# Shaping a nanobody against a cupin barrel protein

The target, a Cupin 2 conserved barrel domain-containing protein: MKVYNIKEMIGGWYIGNFEPSVYKTETFEVSLKNHPKGEVWPKHYHKEATEINLIVKGEMNLNNISLKAGDIFIIDKMEVVDPDFLEDCLIVCVKVPSVLGDKYIVSR

The starting nanobody: QVQLQESGGGLVQAGGSLRLSCAASGSIISKNSMGWYRQAPGKQREFVAISERGGTNYAGSVKGRFTISRDNAKNTVYLQMNSLEPEDTAVYYCNVNEVLEIYWGQGTQVTVSA

The two are predicted to dock like this:
Amino acid sequence: MKVYNIKEMIGGWYIGNFEPSVYKTETFEVSLKNHPKGEVWPKHYHKEATEINLIVKGEMNLNNISLKAGDIFIIDKMEVVDPDFLEDCLIVCVKVPSVLGDKYIVSR
Amino acid sequence: QVQLQESGGGLVQAGGSLRLSCAASGSIISKNSMGWYRQAPGKQREFVAISERGGTNYAGSVKGRFTISRDNAKNTVYLQMNSLEPEDTAVYYCNVNEVLEIYWGQGTQVTVSA
Repeated sequence: MKVYNIKEMIGGWYIGNFEPSVYKTETFEVSLKNHPKGEVWPKHYHKEATEINLIVKGEMNLNNISLKAGDIFIIDKMEVVDPDFLEDCLIVCVKVPSVLGDKYIVSR
Repeated sequence: QVQLQESGGGLVQAGGSLRLSCAASGSIISKNSMGWYRQAPGKQREFVAISERGGTNYAGSVKGRFTISRDNAKNTVYLQMNSLEPEDTAVYYCNVNEVLEIYWGQGTQVTVSA
């Protein structure tokens, strides 16, 4: 048995095609994300990866859909997302496959 | 335990500039997201800026005027504030996001006079 801690990881990413990783693979990537209330990100999309998210804690709006703890949502390739964190949100994020640099900004 | 200390706040005339600093007690900023929030009297804390490995982002009200940066060697994050307006008056807080815990500083007051 090997034991690691999320504090050893960069940006909460602990599985995927990057370093550090507890299990290096190109097949998928996994992170745990903690988004403080009101955190703002630019509109973005992915060309190659499907993003699958489980909300562990918190409430948010995404593209005019209300989401809360226990909800699982899937963001398809090329789907533009604009999240609005209504409270601190703890989210397990899975992307399939694990592709470096697959985040594209939709502004400016 | 991670401790954060903001500094560099003060009184400035509208149109002026200030640079805020946030010093962390551990070597944690290279792996973690760092952010700035602010809270004006009688209002909720609001997002200002974030810096992470993949880039930066800003609240619309400060975009183009404020710049977040970091110095990993000094374990310090900065907020350069230009073209300040009275509406920027607030206590400014930095944070570090260690995923399971988000650590916040005690804040530094910024006051922009007309």

The site on the target took in a helix (I6 to E8), the loop after it (M9 to W13), a strand (L32 to H35) and a further loop (P36 to P42), along with D88, L90 and K103. The nanobody began with CDR1 near I10, CDR2 around W41 and I10, and CDR3 across the helix and strand. Its residues are numbered sequentially, without an antibody numbering scheme.

All structures and binding outcomes here are computed predictions, and none was measured in an assay. Each design was made from the running best and compared with it.

## CDR3 along the target strand

The first design, V99→Y, came out equivalent to the starting nanobody in predicted binding. In CDR3, V99 had rested against the target's I6 and L32. Tyrosine kept I6 and the backbone hydrogen bond to N34 but left L32, reaching toward K7 and G12 and hydrogen bonding to the backbone of M9 and G11. The binder's K31 lost its own bond to G11, so gains and losses may have cancelled. Valine stayed.

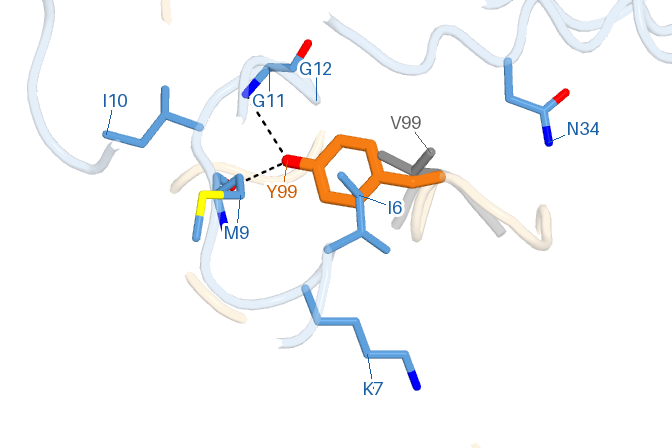
V99→Y beside target I6, M9, G11 and N34, with the old side chain gray, the new one orange and the target's residues blue. Here and below, any dashes link polar atoms that lie close in one sampled model; the discussion ignores those that don't recur across predictions.

Binding was next evaluated for N97→H, which hurt it in the prediction. The CDR3 asparagine had hydrogen bonded to the backbone of target N34, whereas histidine lay against P36. A new bond from the binder's Y37 to the backbone of target E39 did not compensate. The ring may have been too bulky for this spot, and it was not kept.

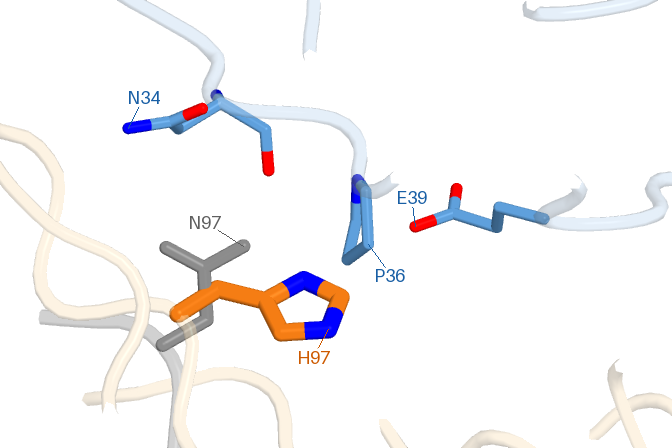
N97→H with target N34, P36 and E39.

## CDR2 and the target's tryptophans

Modeling E52→W gave enhanced binding. This CDR2 glutamate had touched only the target's W41, while tryptophan covered both W41 and P42. An aromatic ring and a proline offer a largely nonpolar surface, which a broad indole probably matched better than a carboxylate did. This design became the running best.

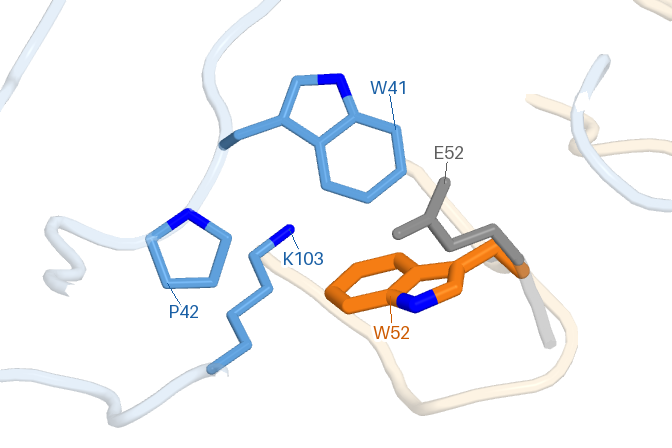
E52→W with target W41, P42 and K103.

When the binder took on R53→F + G54→E, also in CDR2, its predicted engagement was enhanced. R53 had leaned on target I10, and phenylalanine extended that contact to G11 and W13. E54 only grazed target K103, where glycine had made no steady contact. Elsewhere, the binder's K31 gained a bond to the backbone of target E8, and its E98 left target K7. The new aromatic contact is a plausible cause, though neither mutation was tested alone. Both were carried forward.

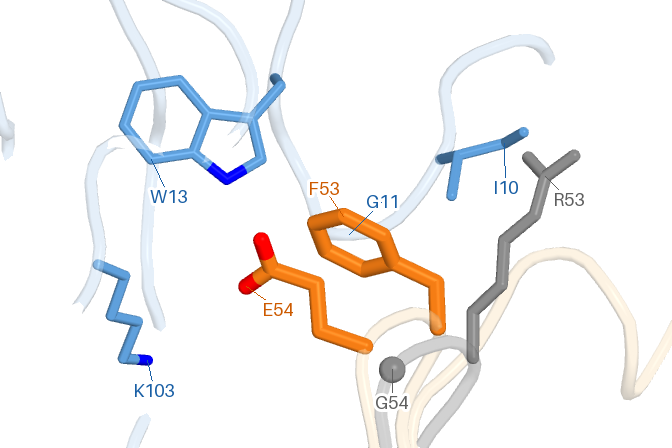
R53→F + G54→E with target I10, G11, W13 and K103.

The binder was then modified by the reversal W52→E, and its predicted affinity fell. Glutamate held on to target W41 but gave up P42. The binder's F53 also lost target G11 and W13, and its K31 lost the bond to E8, suggesting that the tryptophan helped seat its neighbors. W52 stayed.

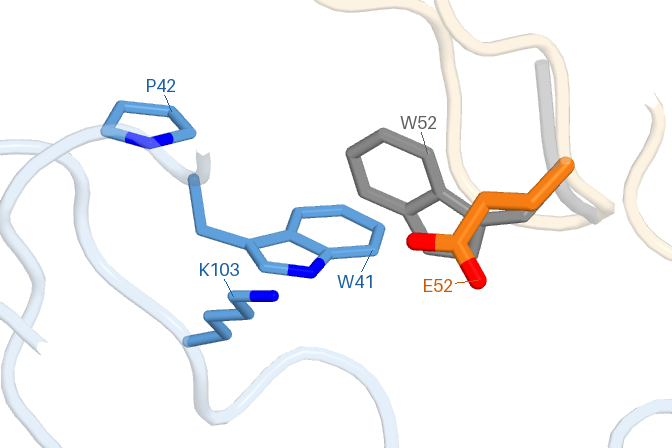
W52→E with target W41, P42 and K103.

## CDR3 at the helix and strand, with CDR2's edge

With L100→I introduced, predicted affinity held steady. At this CDR3 position both isomers lay against I6 of the target helix, so the exact branching seemed to matter little. The bond from binder K31 to target E8 disappeared without an evident cost. The running best kept leucine.

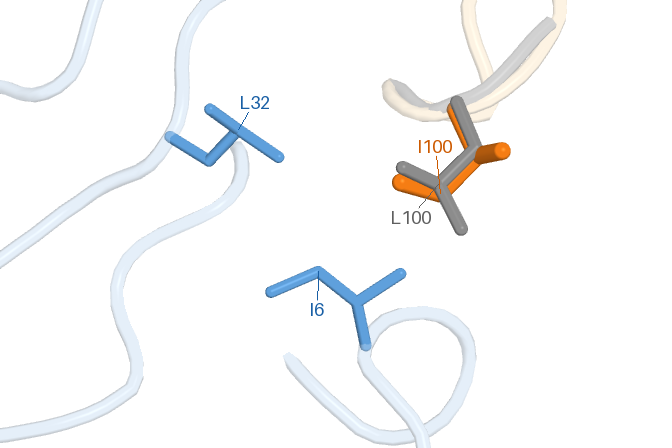
L100→I with target I6 and L32.

N57→D + N97→G was modeled as far worse than the running best. In CDR2, aspartate stayed against target P42 and formed a salt bridge with target R108, but lost asparagine's hydrogen bond to the backbone of V40. In CDR3, glycine gave up the bond to target N34 and made no steady contact. An exposed salt bridge may have been poor payment for those losses, though the blame cannot be divided. Both mutations were dropped.

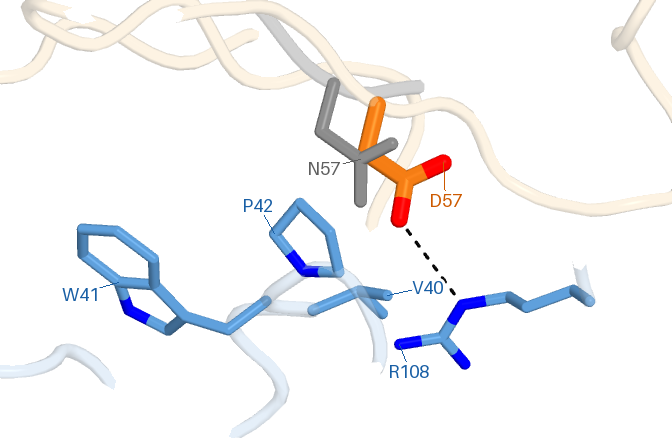
N57→D with target V40, W41, P42 and R108.

Evaluating N97→A + V99→P showed that the pair helped predicted binding. Alanine traded the hydrogen bond to target N34 for nonpolar contact with P36. Proline preserved valine's contacts with I6 and L32 and its backbone bond to N34. Between them, the binder's E98 gained a backbone bond to N34, while its I102 reached target D88 and its K31 lay against I10.

Proline restricts the backbone and may have held CDR3 in a shape suited to the strand, with alanine small enough to fit alongside. The pair shared the credit and entered the running best.

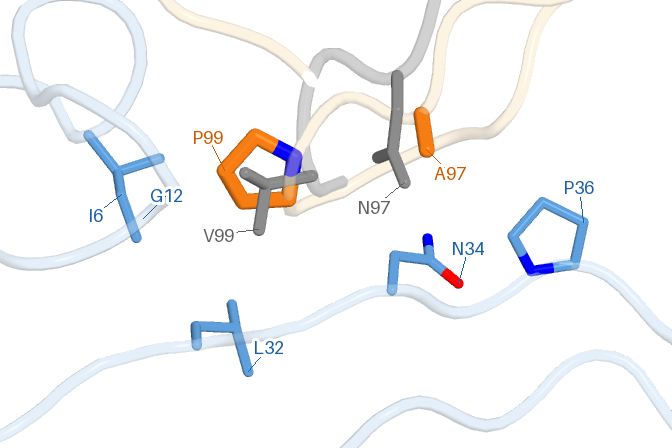
N97→A + V99→P with target I6, L32, N34 and P36.

In the model, L100→Q greatly impaired binding. Glutamine still touched target I6, so the contacts alone did not explain the drop. Since isoleucine had been tolerated, a reasonable inference is that this position needed a hydrophobic side chain, and that a polar amide paid to shed its water beside I6. Leucine remained.

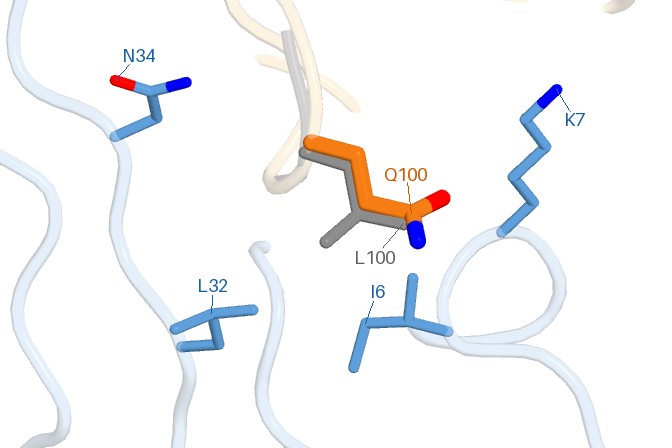
L100→Q with target I6, K7, L32 and N34.

## CDR1 and the loop around I10

Once the binder carried K31→I + W52→G, its predicted engagement was severely impaired. In CDR1, K31 had lain along target E8 and I10 and hydrogen bonded to the backbone of E8 and G11. Isoleucine merely brushed G11, and glycine at binder position 52 abandoned W41 and P42. The pose shifted, bringing the binder's I29, S30 and N32 against target I10, K7 and G11, respectively. Two anchors had probably gone at once, and the design was discarded.

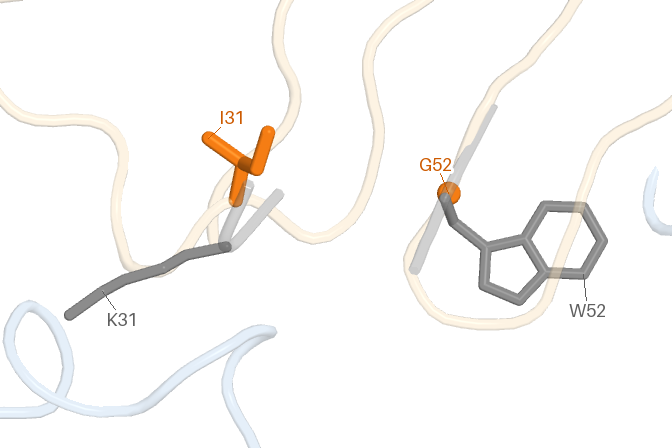
K31→I + W52→G, with the old binder laid onto the new pose and no target residue close enough to be drawn.

Changing the binder through K31→Y alone lowered its predicted affinity. Tyrosine only skimmed target M9 and G11, and lysine's contacts with E8 and I10 and its hydrogen bonds were gone. A slender, flexible chain with an amine tip appeared to fit this end of the helix better than a rigid ring, so K31 was retained.

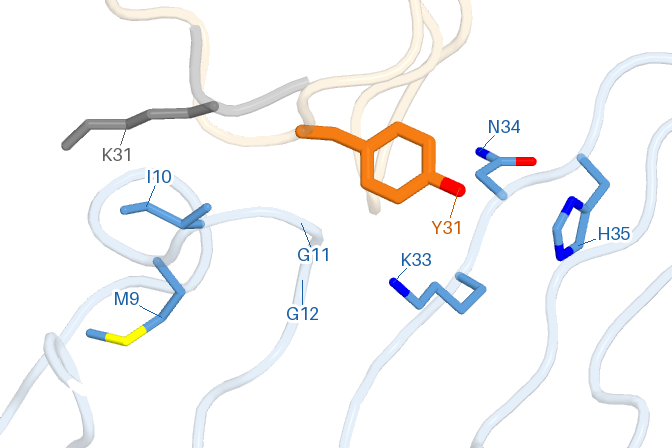
K31→Y with target M9, I10, G11 and G12.

## The surfaces around P36, L32 and W41

With N95→F + A97→V introduced in CDR3, predicted affinity fell. Phenylalanine settled against target P36, which asparagine had hardly reached, and valine added N34 to alanine's contact with P36. Target L32, however, now met the binder's L100 instead of P99. The extra bulk may have nudged the loop out of place despite the added contact. Neither mutation was kept.

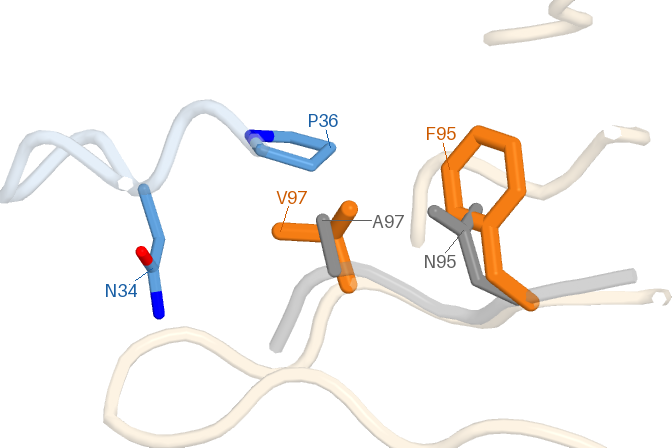
N95→F + A97→V with target N34 and P36.

P99→I scored worse than the running best for predicted binding. Isoleucine maintained the contacts with target I6 and L32 and the backbone bond to N34, and even added G12. With no contact lost, the likelier difference was proline's constraint on the loop, which isoleucine could not supply. Proline stayed.

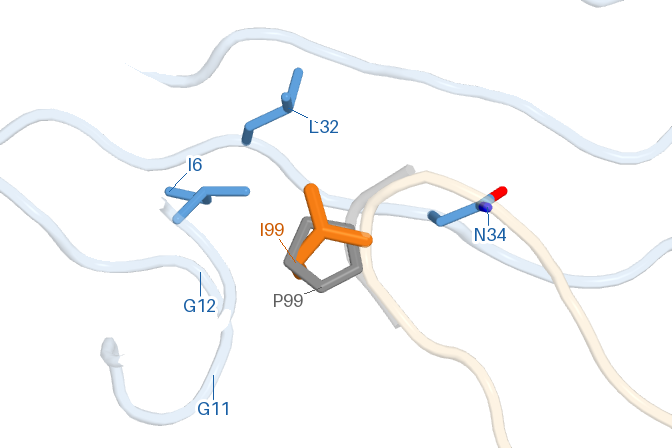
P99→I with target I6, G12, L32 and N34.

Binding was evaluated for S33→D + W52→D, and the prediction was that it suffered. In CDR1, S33 had lightly touched target W41, and its replacement put a negative charge close to target E39. D52 retained W41 but lost P42, much as glutamate had. Charge repulsion and reduced nonpolar cover could both have contributed, and the pair was set aside.

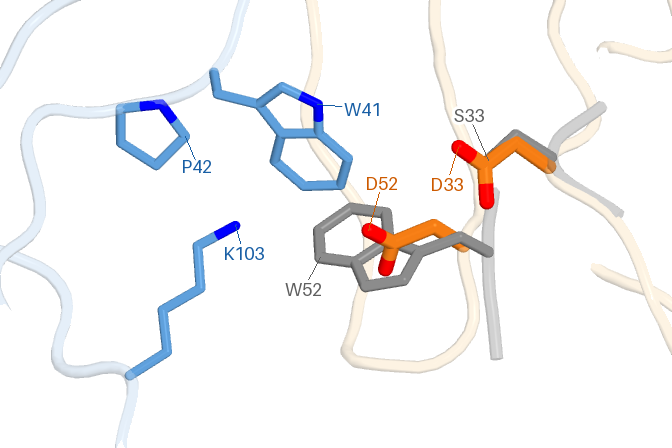
S33→D + W52→D with target W41, P42 and K103.

Modeled next was P99→R, which appeared to impair binding sharply. Arginine kept target I6 and the backbone bond to N34 but lost L32, and the binder's K31 lost its bond to E8. Tyrosine had also left L32, but with new hydrogen bonds in return. Arginine gained none, and probably paid both for loosening the loop and for bringing a charge to a hydrophobic patch. It was not carried forward.

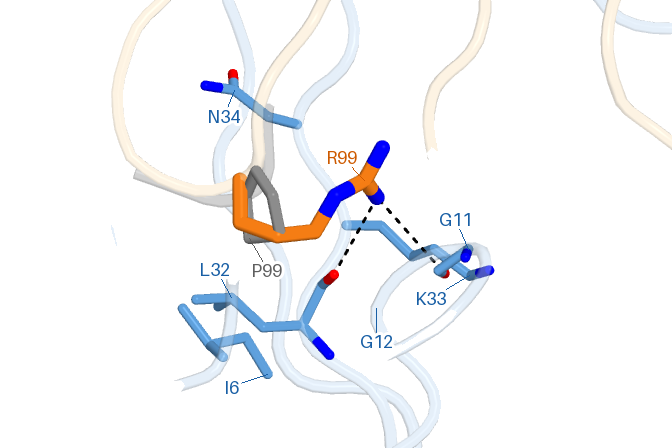
P99→R with target I6, L32 and N34.

## The rim of the interface

If the binder took on E101→H + I102→Y in CDR3, the model expected much weaker engagement. Position 101 hardly met target N34 as either residue. Tyrosine kept isoleucine's contacts with target N34, P36 and D88, added H35, and hydrogen bonded to N34 and the backbone of H35 and C89. These richer contacts did not explain the result. Strain from the ring or loss of the glutamate's charge might have mattered, and both mutations were dropped.

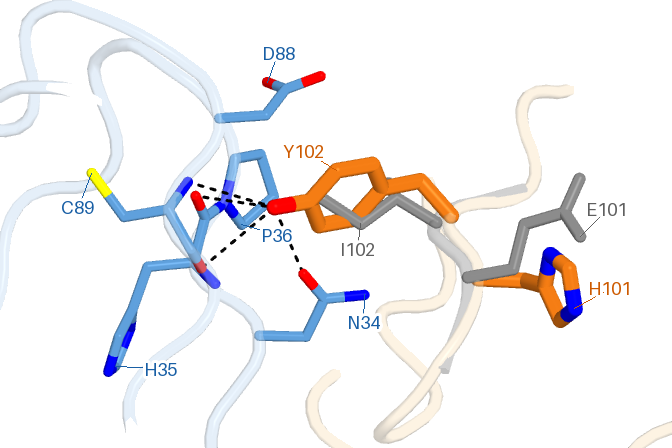
E101→H + I102→Y with target N34, H35, P36, D88 and C89.

The binder was modified by F53→Y in CDR2, and its predicted affinity held steady. The ring remained against target I10 and W13, touched G11 and gained a hydrogen bond to W13. The aromatic surface common to both residues seemed to be what counted, with the new bond perhaps only repaying the hydroxyl's loss of water. Phenylalanine stayed.

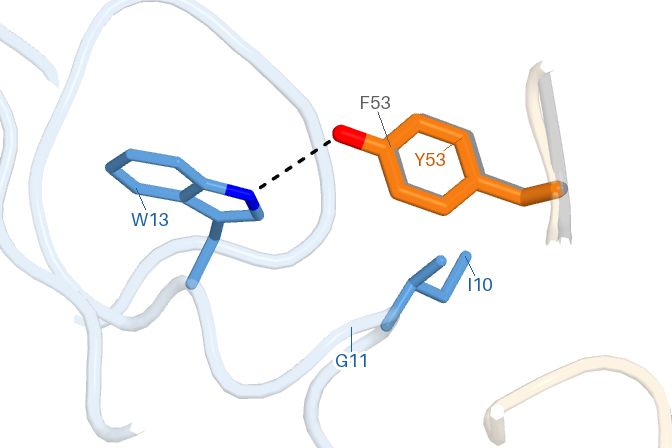
F53→Y with target I10, G11 and W13.

With S33→V + W52→T introduced, predicted affinity was about unchanged. Threonine touched target W41 but not P42, while valine made firmer contact with W41 than serine had. The binder's E54 formed a salt bridge with target K103 and its W104 reached P36, although K31 and E98 lost their bonds to target E8 and N34. These gains may have offset the missing indole, so tryptophan was apparently not the only way to cover this patch. The running best stood.

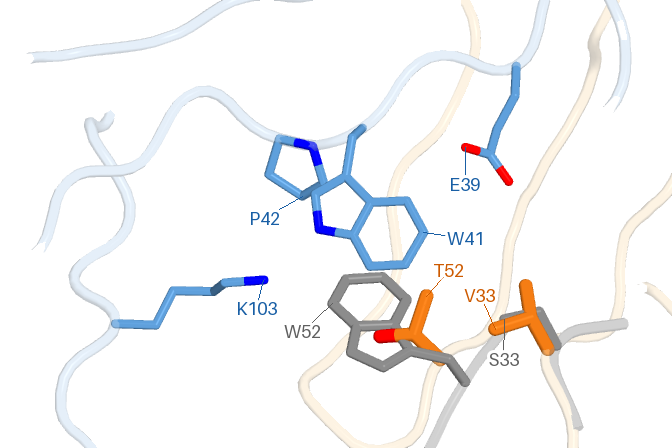
S33→V + W52→T with target E39, W41, P42 and K103.

## What this target wants

The best design overall carried E52→W + R53→F + G54→E + N97→A + V99→P. It was predicted to bind far better than the starting nanobody, with a confidently modeled interface.

Its sequence: QVQLQESGGGLVQAGGSLRLSCAASGSIISKNSMGWYRQAPGKQREFVAISWFEGTNYAGSVKGRFTISRDNAKNTVYLQMNSLEPEDTAVYYCNVAEPLEIYWGQGTQVTVSA

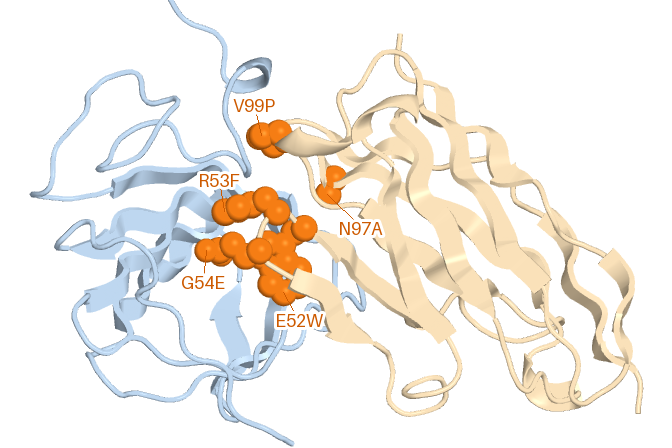
The whole final complex, with the target pale blue, the binder pale orange and side chains that differ from the start shown as orange spheres.

The predictions favor nonpolar cover for the target's exposed rings. Tryptophan at binder position 52 served W41 and P42, with V33 plus T52 a comparable alternative, and either phenylalanine or tyrosine at 53 served I10 and W13. The binder's F47 and I50 lay along target E39 to W41, and its N57 hydrogen bonded to the backbone of V40. Lysine was the preferred residue tried at binder position 31, beside target E8, I10 and G11.

In CDR3, they favor a compact, constrained loop that meets target N34 through backbone hydrogen bonds. That meant alanine at 97 against P36, proline at 99 against I6 and L32, leucine or isoleucine at 100 against I6, and isoleucine at 102 across N34, P36 and D88.

They disfavor acidic residues at binder position 52, tyrosine at 31, histidine at 97, arginine at 99 and glutamine at 100. Paired mutations also cast doubt on a negative charge near target E39, added bulk around P36 and glycine in place of a contacting side chain. More contacts did not reliably improve predicted binding, and the best design combined well-placed hydrophobic side chains with hydrogen bonds to the target's backbone.